Interviewer: The target is a tetratricopeptide repeat protein from Nocardioidaceae: MSEFEFTAPRAIFMPQRGYEDAYRTAYDLLVRRFPAEALSLIEPALAEDSDHRGLLTLRAWAYMLRAQLGRAEADLRALVERDPSDAWALHGLGRVLERQFRPAEALGYLRLAAVMSDDYDHQAAVYRVEQQLARES

The starting binder is a nanobody: QLQLVESGGGLVQAGGSMRLSCAASGTVTLLFAGWHRQAPGKQRELVAKIFGDDTSYDDSVKGRFTISRDNTKNTVYLQMNSLKVEDTAVYYCAAAESVRVPEVYWGQGTQVTVSS

Backbone model:
Amino acid sequence: MSEFEFTAPRAIFMPQRGYEDAYRTAYDLLVRRFPAEALSLIEPALAEDSDHRGLLTLRAWAYMLRAQLGRAEADLRALVERDPSDAWALHGLGRVLERQFRPAEALGYLRLAAVMSDDYDHQAAVYRVEQQLARES
Amino acid sequence: QLQLVESGGGLVQAGGSMRLSCAASGTVTLLFAGWHRQAPGKQRELVAKIFGDDTSYDDSVKGRFTISRDNTKNTVYLQMNSLKVEDTAVYYCAAAESVRVPEVYWGQGTQVTVSS
Repeated sequence: MSEFEFTAPRAIFMPQRGYEDAYRTAYDLLVRRFPAEALSLIEPALAEDSDHRGLLTLRAWAYMLRAQLGRAEADLRALVERDPSDAWALHGLGRVLERQFRPAEALGYLRLAAVMSDDYDHQAAVYRVEQQLARES
Repeated sequence: QLQLVESGGGLVQAGGSMRLSCAASGTVTLLFAGWHRQAPGKQRELVAKIFGDDTSYDDSVKGRFTISRDNTKNTVYLQMNSLKVEDTAVYYCAAAESVRVPEVYWGQGTQVTVSS
């Protein structure tokens, strides 16, 4: 059971005007847990503008909700390379690695996200993975 | 491995000023550096961070604290002005070199005590 659901990313307003409606609609669909429907809006827009950070964030979130962990990982890595200060993407990458049973790799990203934010969920994830690694050593 | 050594803490009267320093070992350019603090009985909180040339601050310290760095000395500073009793805490420096090797390094902390 998920005590620890994904925290929605902060909404990005107006980075690129041509995609505001697709972004907002997809965001609302993801909040309501309709990731397949969100992807149907996101993918065509990304085909036109593959560098749209907001839509890439939503695609990563959609893949996380669908447990498409390899695809989520790829999108999250692209996000953090472009903006290493993106705490949401760093945390998401750590969570995806944790779900792939790679907790040692996850811990670095979870810690980095936690040190850049005051988000309790980021700190809780660090603690959870630290405890898991201590038990397995 | 990157080592962080804080200095500059101590006792200061309310209204006073203090500068904390965080010296990083080696010649590595830091991707991120930040100052956290932990008051007795409270959770550790982010006070200020610097990422590249961008700085950001907790609302409780905006206008009073300034984070900066000197890349030639590989040192990060926290200038604290107009100190209040509520600023009393252990202050910790944190830093990271890159997202490709995502390790966070912490200093051991330095006590700041603000007396009224």

How does it sit?

Designer: Every structure and binding outcome here is predicted by a model, not measured. Numbering is sequential along each chain, with no antibody scheme.

The binder's F32, H36, V104 and W106 gather around V115 on a target helix, while its F32, K49 and F51 meet neighbouring M116. Binder L31, F51 and V99 cover target P84 in a loop, and binder P102 rests on target G108 and Y109. Binder R100 forms a salt bridge with target E81, and the backbone of binder L46 hydrogen-bonds to target D118.

Interviewer: This design is our first template. Its K49 hydrogen-bonds to the backbone of target M116, and D58 lies near target D118. After K49I+D58K in CDR2, does it bind more or less avidly?

Designer: More avidly, the prediction says, so this becomes the template. I49 lies against target M116, while binder F32 gains target L112 and binder L46 gains target S117. K58 has no steady partner. Added hydrophobic contact or relief of repulsion between the aspartates could explain the gain.

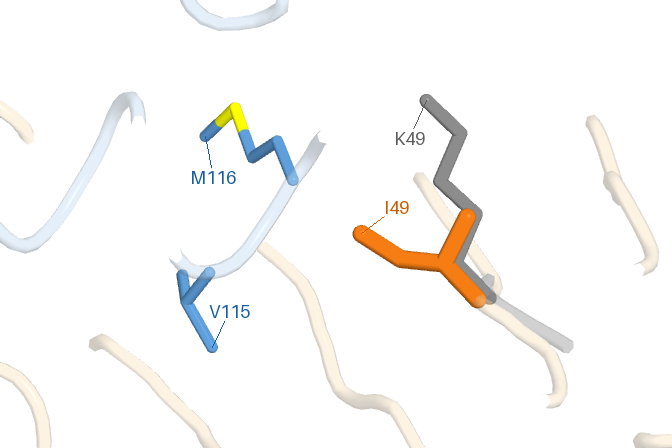
K49I beside target V115 and M116, with the old side chain gray, the new one orange and target residues blue. Dashes in these pictures mark polar contacts in a single prediction; only those that persist from model to model count as bonds in the text.

Interviewer: Binder F51 touches target P84, S85 and M116, and P102 touches target G108, Y109 and L112. How does F51Y+P102Y rank against the template?

Designer: Far below it in predicted binding, with no reliable placement. Tyrosine may be too bulky where proline lies against the helix, though either substitution could be responsible.

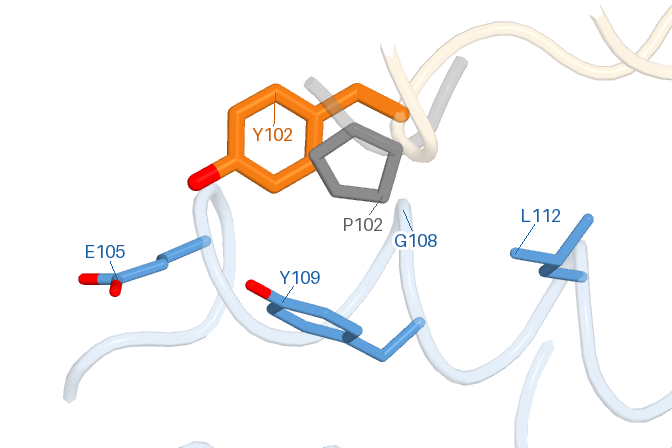
P102Y near target G108, Y109 and L112.

Interviewer: Binder F32 covers target L112, V115 and M116, sharing the methionine with F51. Does F32E+F51S bring stronger binding?

Designer: No, predicted binding weakens greatly, and the pose is uncertain. A charge and a small polar group are probably poor replacements for rings covering a hydrophobic surface.

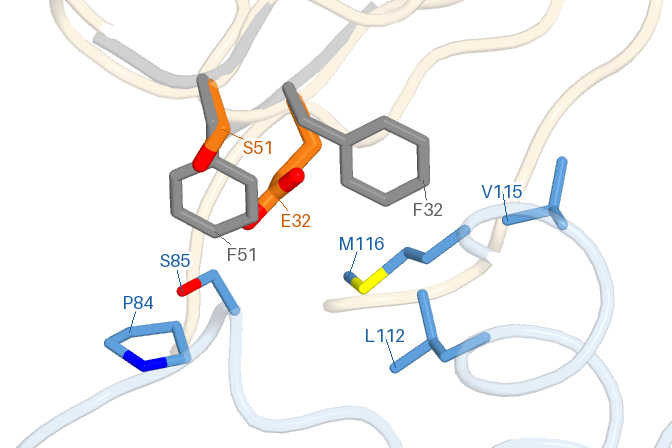
F32E+F51S laid onto the template's pose, near target P84, V115 and M116.

Interviewer: L31N+P102E changes residues touching target P84 and the helix around G108, respectively. Does it leave binding intact?

Designer: No, it severely impairs modelled binding, and no convincing complex emerges. Both new side chains favor water, so burying them is likely costly.

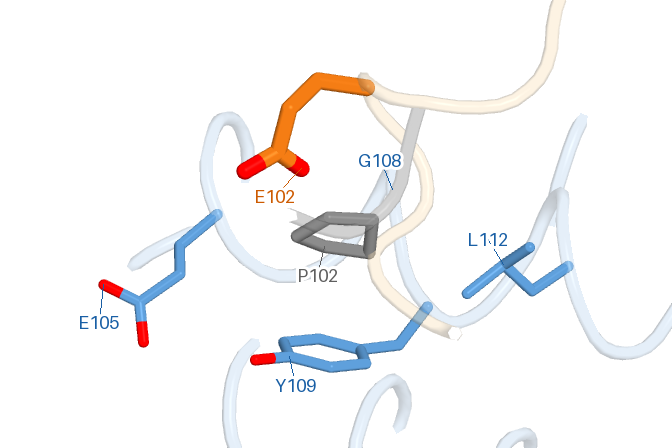
P102E laid onto the template's pose, near target G108, Y109 and L112.

Interviewer: F32V+F51Q+V104I changes both rings over target M116, plus the valine against target R111, L112 and V115. Is it deleterious?

Designer: Yes, strongly so in the prediction. I104 keeps the valine's partners, and binder V99 gains a backbone hydrogen bond to target Y109. However, V32 loses target L112 and V115, and Q51 loses target M116, which suggests the helix is too thinly covered.

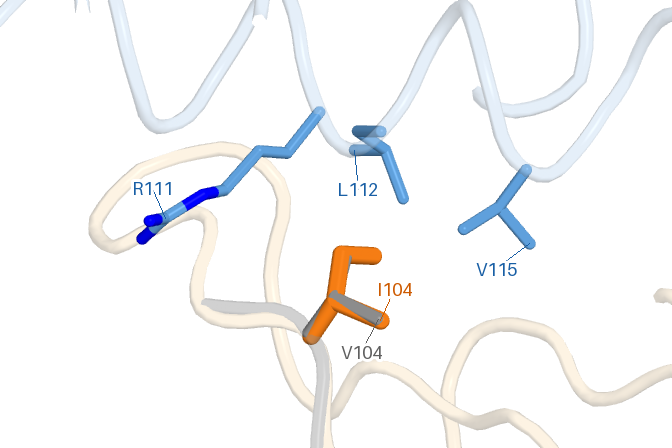
V104I beside target R111, L112 and V115.

Interviewer: Binder F51 spans target P84, S85 and M116, and R100 pairs with target E81. Is F51W+R100G more or less avid?

Designer: Much less avid, as modelled. The pose shifts and the salt bridge goes. Binder W51 and I49 miss target M116, though L46 reaches it, and binder L31 and V99 leave target P84. The larger ring may displace its neighbours, and glycine may loosen CDR3.

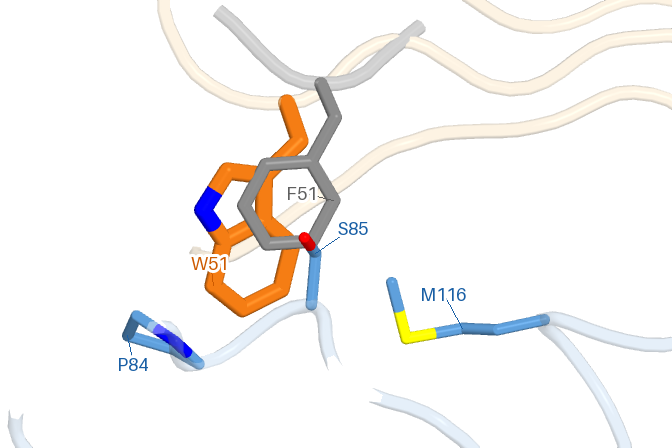
F51W beside target P84, S85 and M116.

Interviewer: Binder I49 and F51 share target M116, while V104 meets the helix around target L112. Where does I49L+F51R+V104N rank?

Designer: Far below the template in computed binding. Its placement is unresolved, but arginine and asparagine plausibly suit these nonpolar contacts poorly.

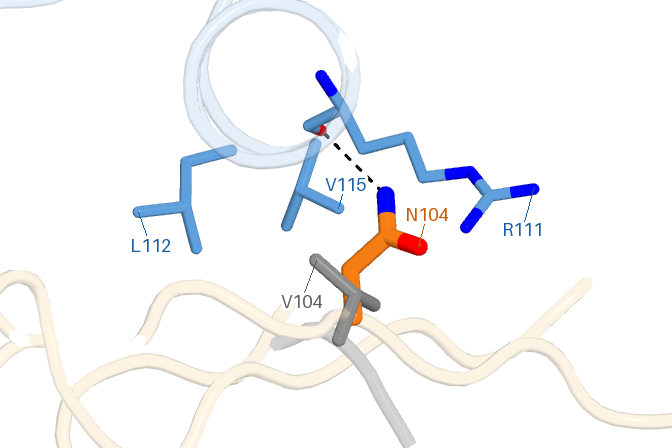
V104N near target R111, L112 and V115.

Interviewer: F32V+F51W+R100L replaces both rings on target M116 and the partner of target E81. Does binding strengthen?

Designer: No, it is predicted to weaken sharply. V32 keeps only target M116, W51 loses it, and L100 finds no lasting contact. Binder P102 also leaves target L112. A new backbone hydrogen bond from binder V99 to target Y109 apparently cannot offset the lost packing and salt bridge.

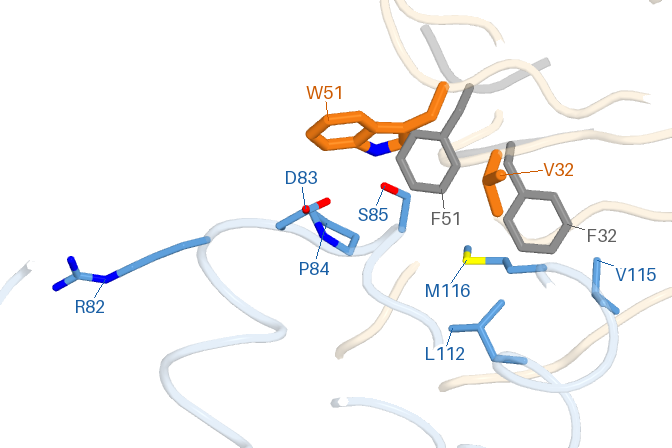
F51W+F32V with target P84, S85, L112, V115 and M116.

Interviewer: In CDR3, A96 and S98 only graze target L112, while P102 rests against it. Does binding survive A96S+S98I+P102E?

Designer: No, computed binding is badly impaired, with no dependable pose. Glutamate at binder position 102 is again a suspect, since it adds charge and removes proline's backbone constraint.

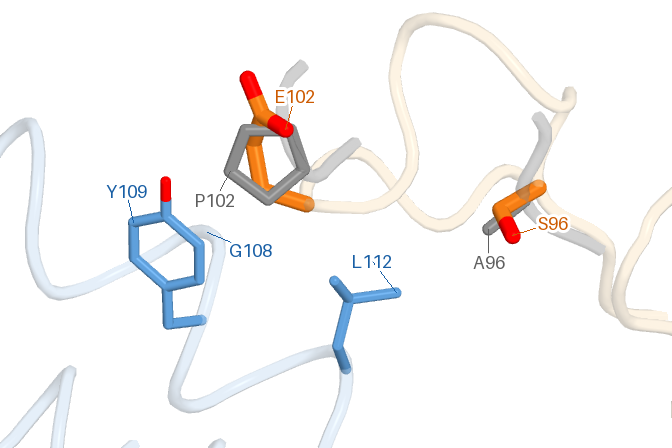
P102E+A96S laid onto the template's pose, near target G108, Y109 and L112.

Interviewer: S98L+P102Q changes two of those neighbours of target L112 without adding charge. Is it deleterious?

Designer: Yes, the predicted loss is large, and the binder cannot be placed reliably. Charge alone therefore seems insufficient as an explanation. Proline's shape may matter, although bulk at binder position 98 could also hurt.

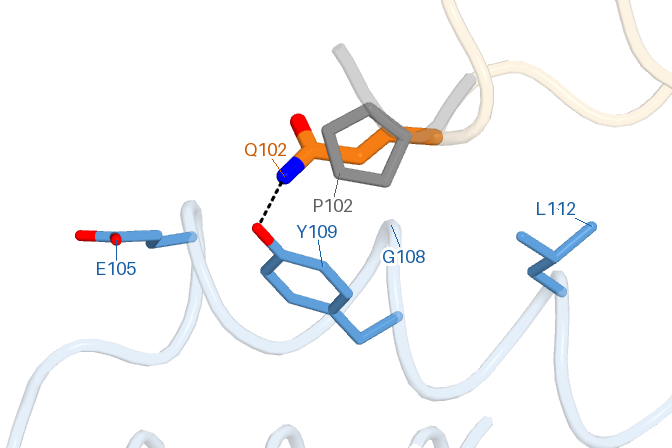
P102Q near target G108, Y109 and L112.

Interviewer: Binder I49 touches target M116, and V104 touches target R111, L112 and V115. Is binding more or less avid after I49V+V104M?

Designer: Far less avid, by prediction, and the arrangement is uncertain. Both substitutions are hydrophobic, so shape is the likelier problem. Perhaps long methionine fits poorly where branched valine sits.

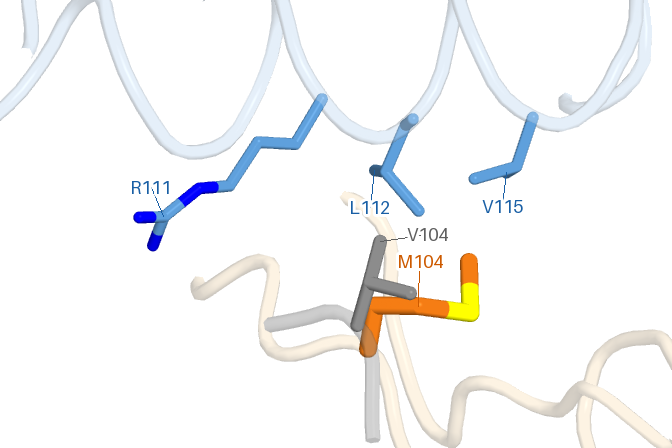
V104M near target R111, L112 and V115.

Interviewer: Binder L31 touches target P84, I49 touches target M116, and binder D53 has no steady partner. How does L31F+I49K+D53G rank?

Designer: About level in predicted binding, so the template stays. F31 adds target L112 and M116, while binder F32 loses L112. K49 regains its backbone hydrogen bond, binder K58 pairs with target D118, and binder Q43 and L46 reach target Y120 and M116, respectively. The gains and losses may cancel.

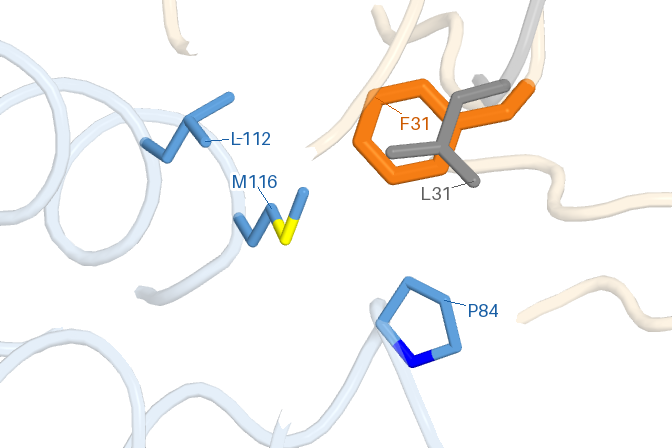
L31F beside target P84, L112 and M116.

Interviewer: F32Y+F51H keeps rings at both positions flanking target M116. Does it bring stronger binding?

Designer: No, modelled binding weakens. Y32 hydrogen-bonds to the backbone of target V115, and the backbone of binder V99 to target Y109. But Y32 loses target L112, and H51 retains only target S85. The polar bonds seem not to repay the lost hydrophobic contact.

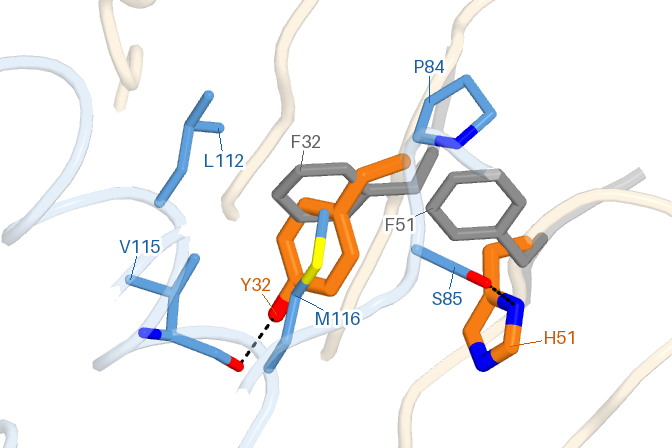
F32Y+F51H with target P84, S85, L112, V115 and M116.

Interviewer: V28S+A33V+I49K changes two CDR1 residues without steady contacts and the isoleucine on target M116. Is binding left intact?

Designer: Yes, essentially untouched in the prediction, and the template stays. K49 again bonds to the backbone of target M116, and binder V99 takes over from F32 on target L112. Binder K58 pairs with target D118, though binder E45 brings a like charge nearby. Lysine at 49 thus appears acceptable, hinting that D58K contributes to the earlier gain.

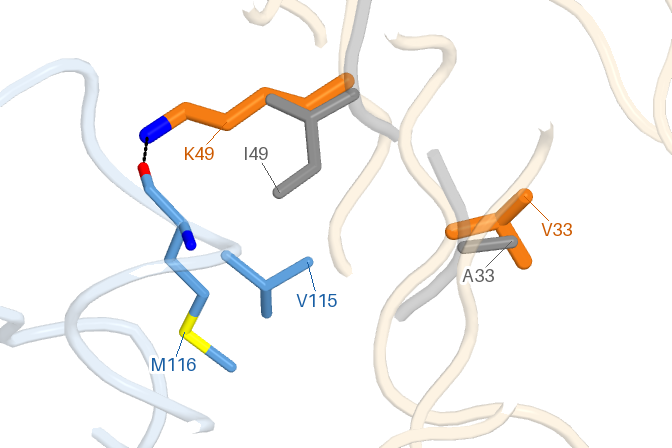
I49K+A33V with target V115 and M116.

Interviewer: Binder L31 and F51 share target P84, F51 also meets target S85 and M116, and binder E103 has no steady contact. Is L31M+F51V+E103V deleterious?

Designer: No, it is predicted to be advantageous, and it becomes the template. M31 spans target P84 and M116, V51 keeps only target S85, and V103 has no steady partner. Binder L46 gains target M116 as I49 loses it, and binder F32 loses target L112. Flexible methionine may compensate for the smaller residue at 51, but no substitution can be credited alone.

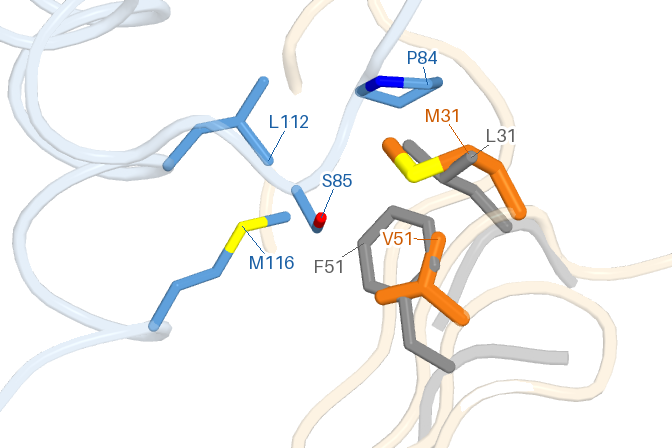
F51V+L31M with target P84, S85, L112 and M116.

Interviewer: Binder F32 now touches target V115 and M116, and P102 still meets target G108, Y109 and L112. Is F32Y+P102H more or less avid?

Designer: Much less avid, according to the model, which settles on no clear pose. Both substitutions add polarity at largely nonpolar contacts, and losing proline may reshape CDR3.

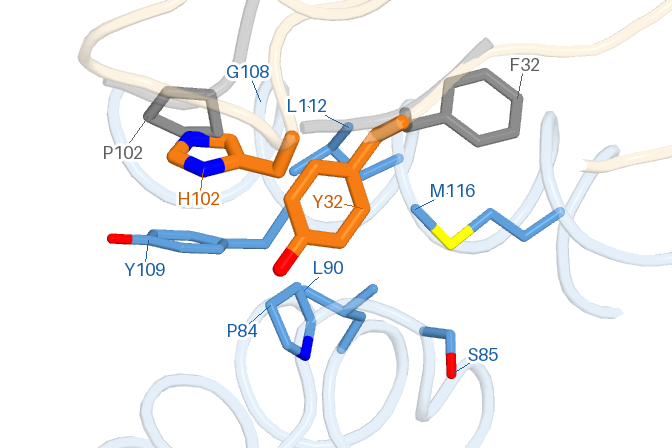
P102H+F32Y laid onto the template's pose, near target G108, Y109, L112 and M116.

Interviewer: Binder A33 makes no lasting contact, and A94 just brushes target V115. Where does A33V+A94V rank?

Designer: Above the template in predicted binding, so both are carried forward. V94 now presses against target V115, and binder I49 and V51 reach target M116. V33 has no steady contact. Valine at 94 plausibly fills a small gap. A33V also appears in a neutral candidate, which points toward A94V without isolating it.

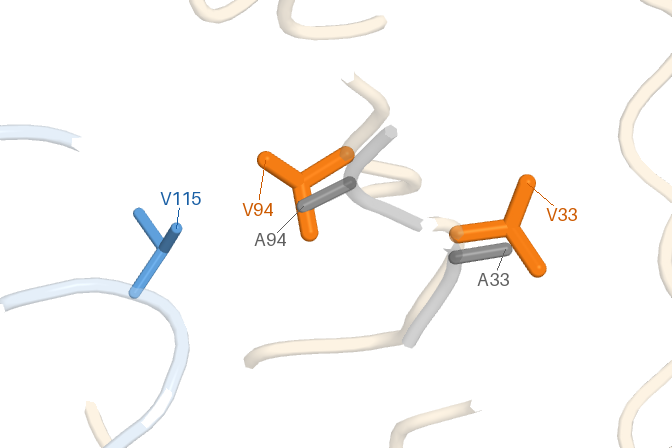
A94V+A33V with target V115.

Interviewer: Binder F32 touches target V115 and M116, V51 touches target P84, S85 and M116, and P102 lies against the helix around target G108. Does F32L+V51N+P102F strengthen binding?

Designer: No, expected binding falls steeply, with no trustworthy pose. Phenylalanine may crowd the helix, although the lost ring at 32 or the polar group at 51 could equally be responsible.

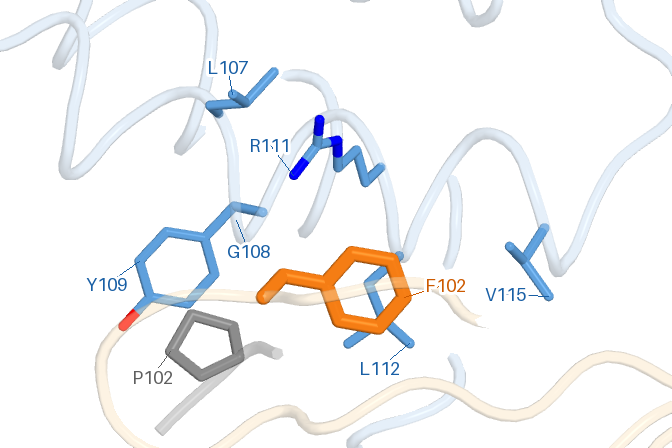
P102F near target G108, Y109, R111 and L112.

Interviewer: Which design is best overall?

Designer: The one carrying L31M+A33V+K49I+F51V+D58K+A94V+E103V. It has a confidently modelled interface and is predicted to bind far better than the start: QLQLVESGGGLVQAGGSMRLSCAASGTVTLMFVGWHRQAPGKQRELVAIIVGDDTSYKDSVKGRFTISRDNTKNTVYLQMNSLKVEDTAVYYCVAAESVRVPVVYWGQGTQVTVSS

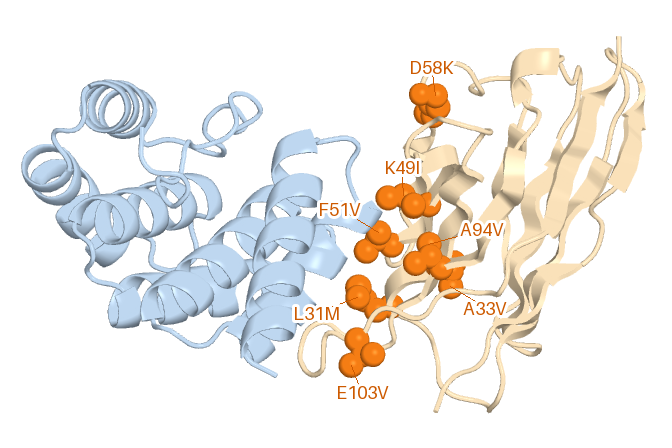
The final complex, with the target pale blue, the binder pale orange and side chains that differ from the start as orange spheres.

Interviewer: What does this target want from a binder?

Designer: The predictions favor closely fitted hydrophobic cover over target L112, V115, M116 and P84. On the binder, that means phenylalanine at 32, proline at 102 and compact valines at 94 and 104, with H36 and W106 helping to enclose target V115. Methionine at 31 works alongside valine at 51, while 49 accepts isoleucine or lysine. At the edges, the favored designs keep binder R100 for target E81, preserve binder L46's backbone bond to target D118, and replace the nearby acid at 58 with lysine.

The predictions argue against polar residues or tryptophan at 51, and against long or polar side chains at 104. Every candidate replacing F32 or P102 fares worse, even with hydrophobic replacements. Because all these substitutions come in combinations, each positional preference remains an inference.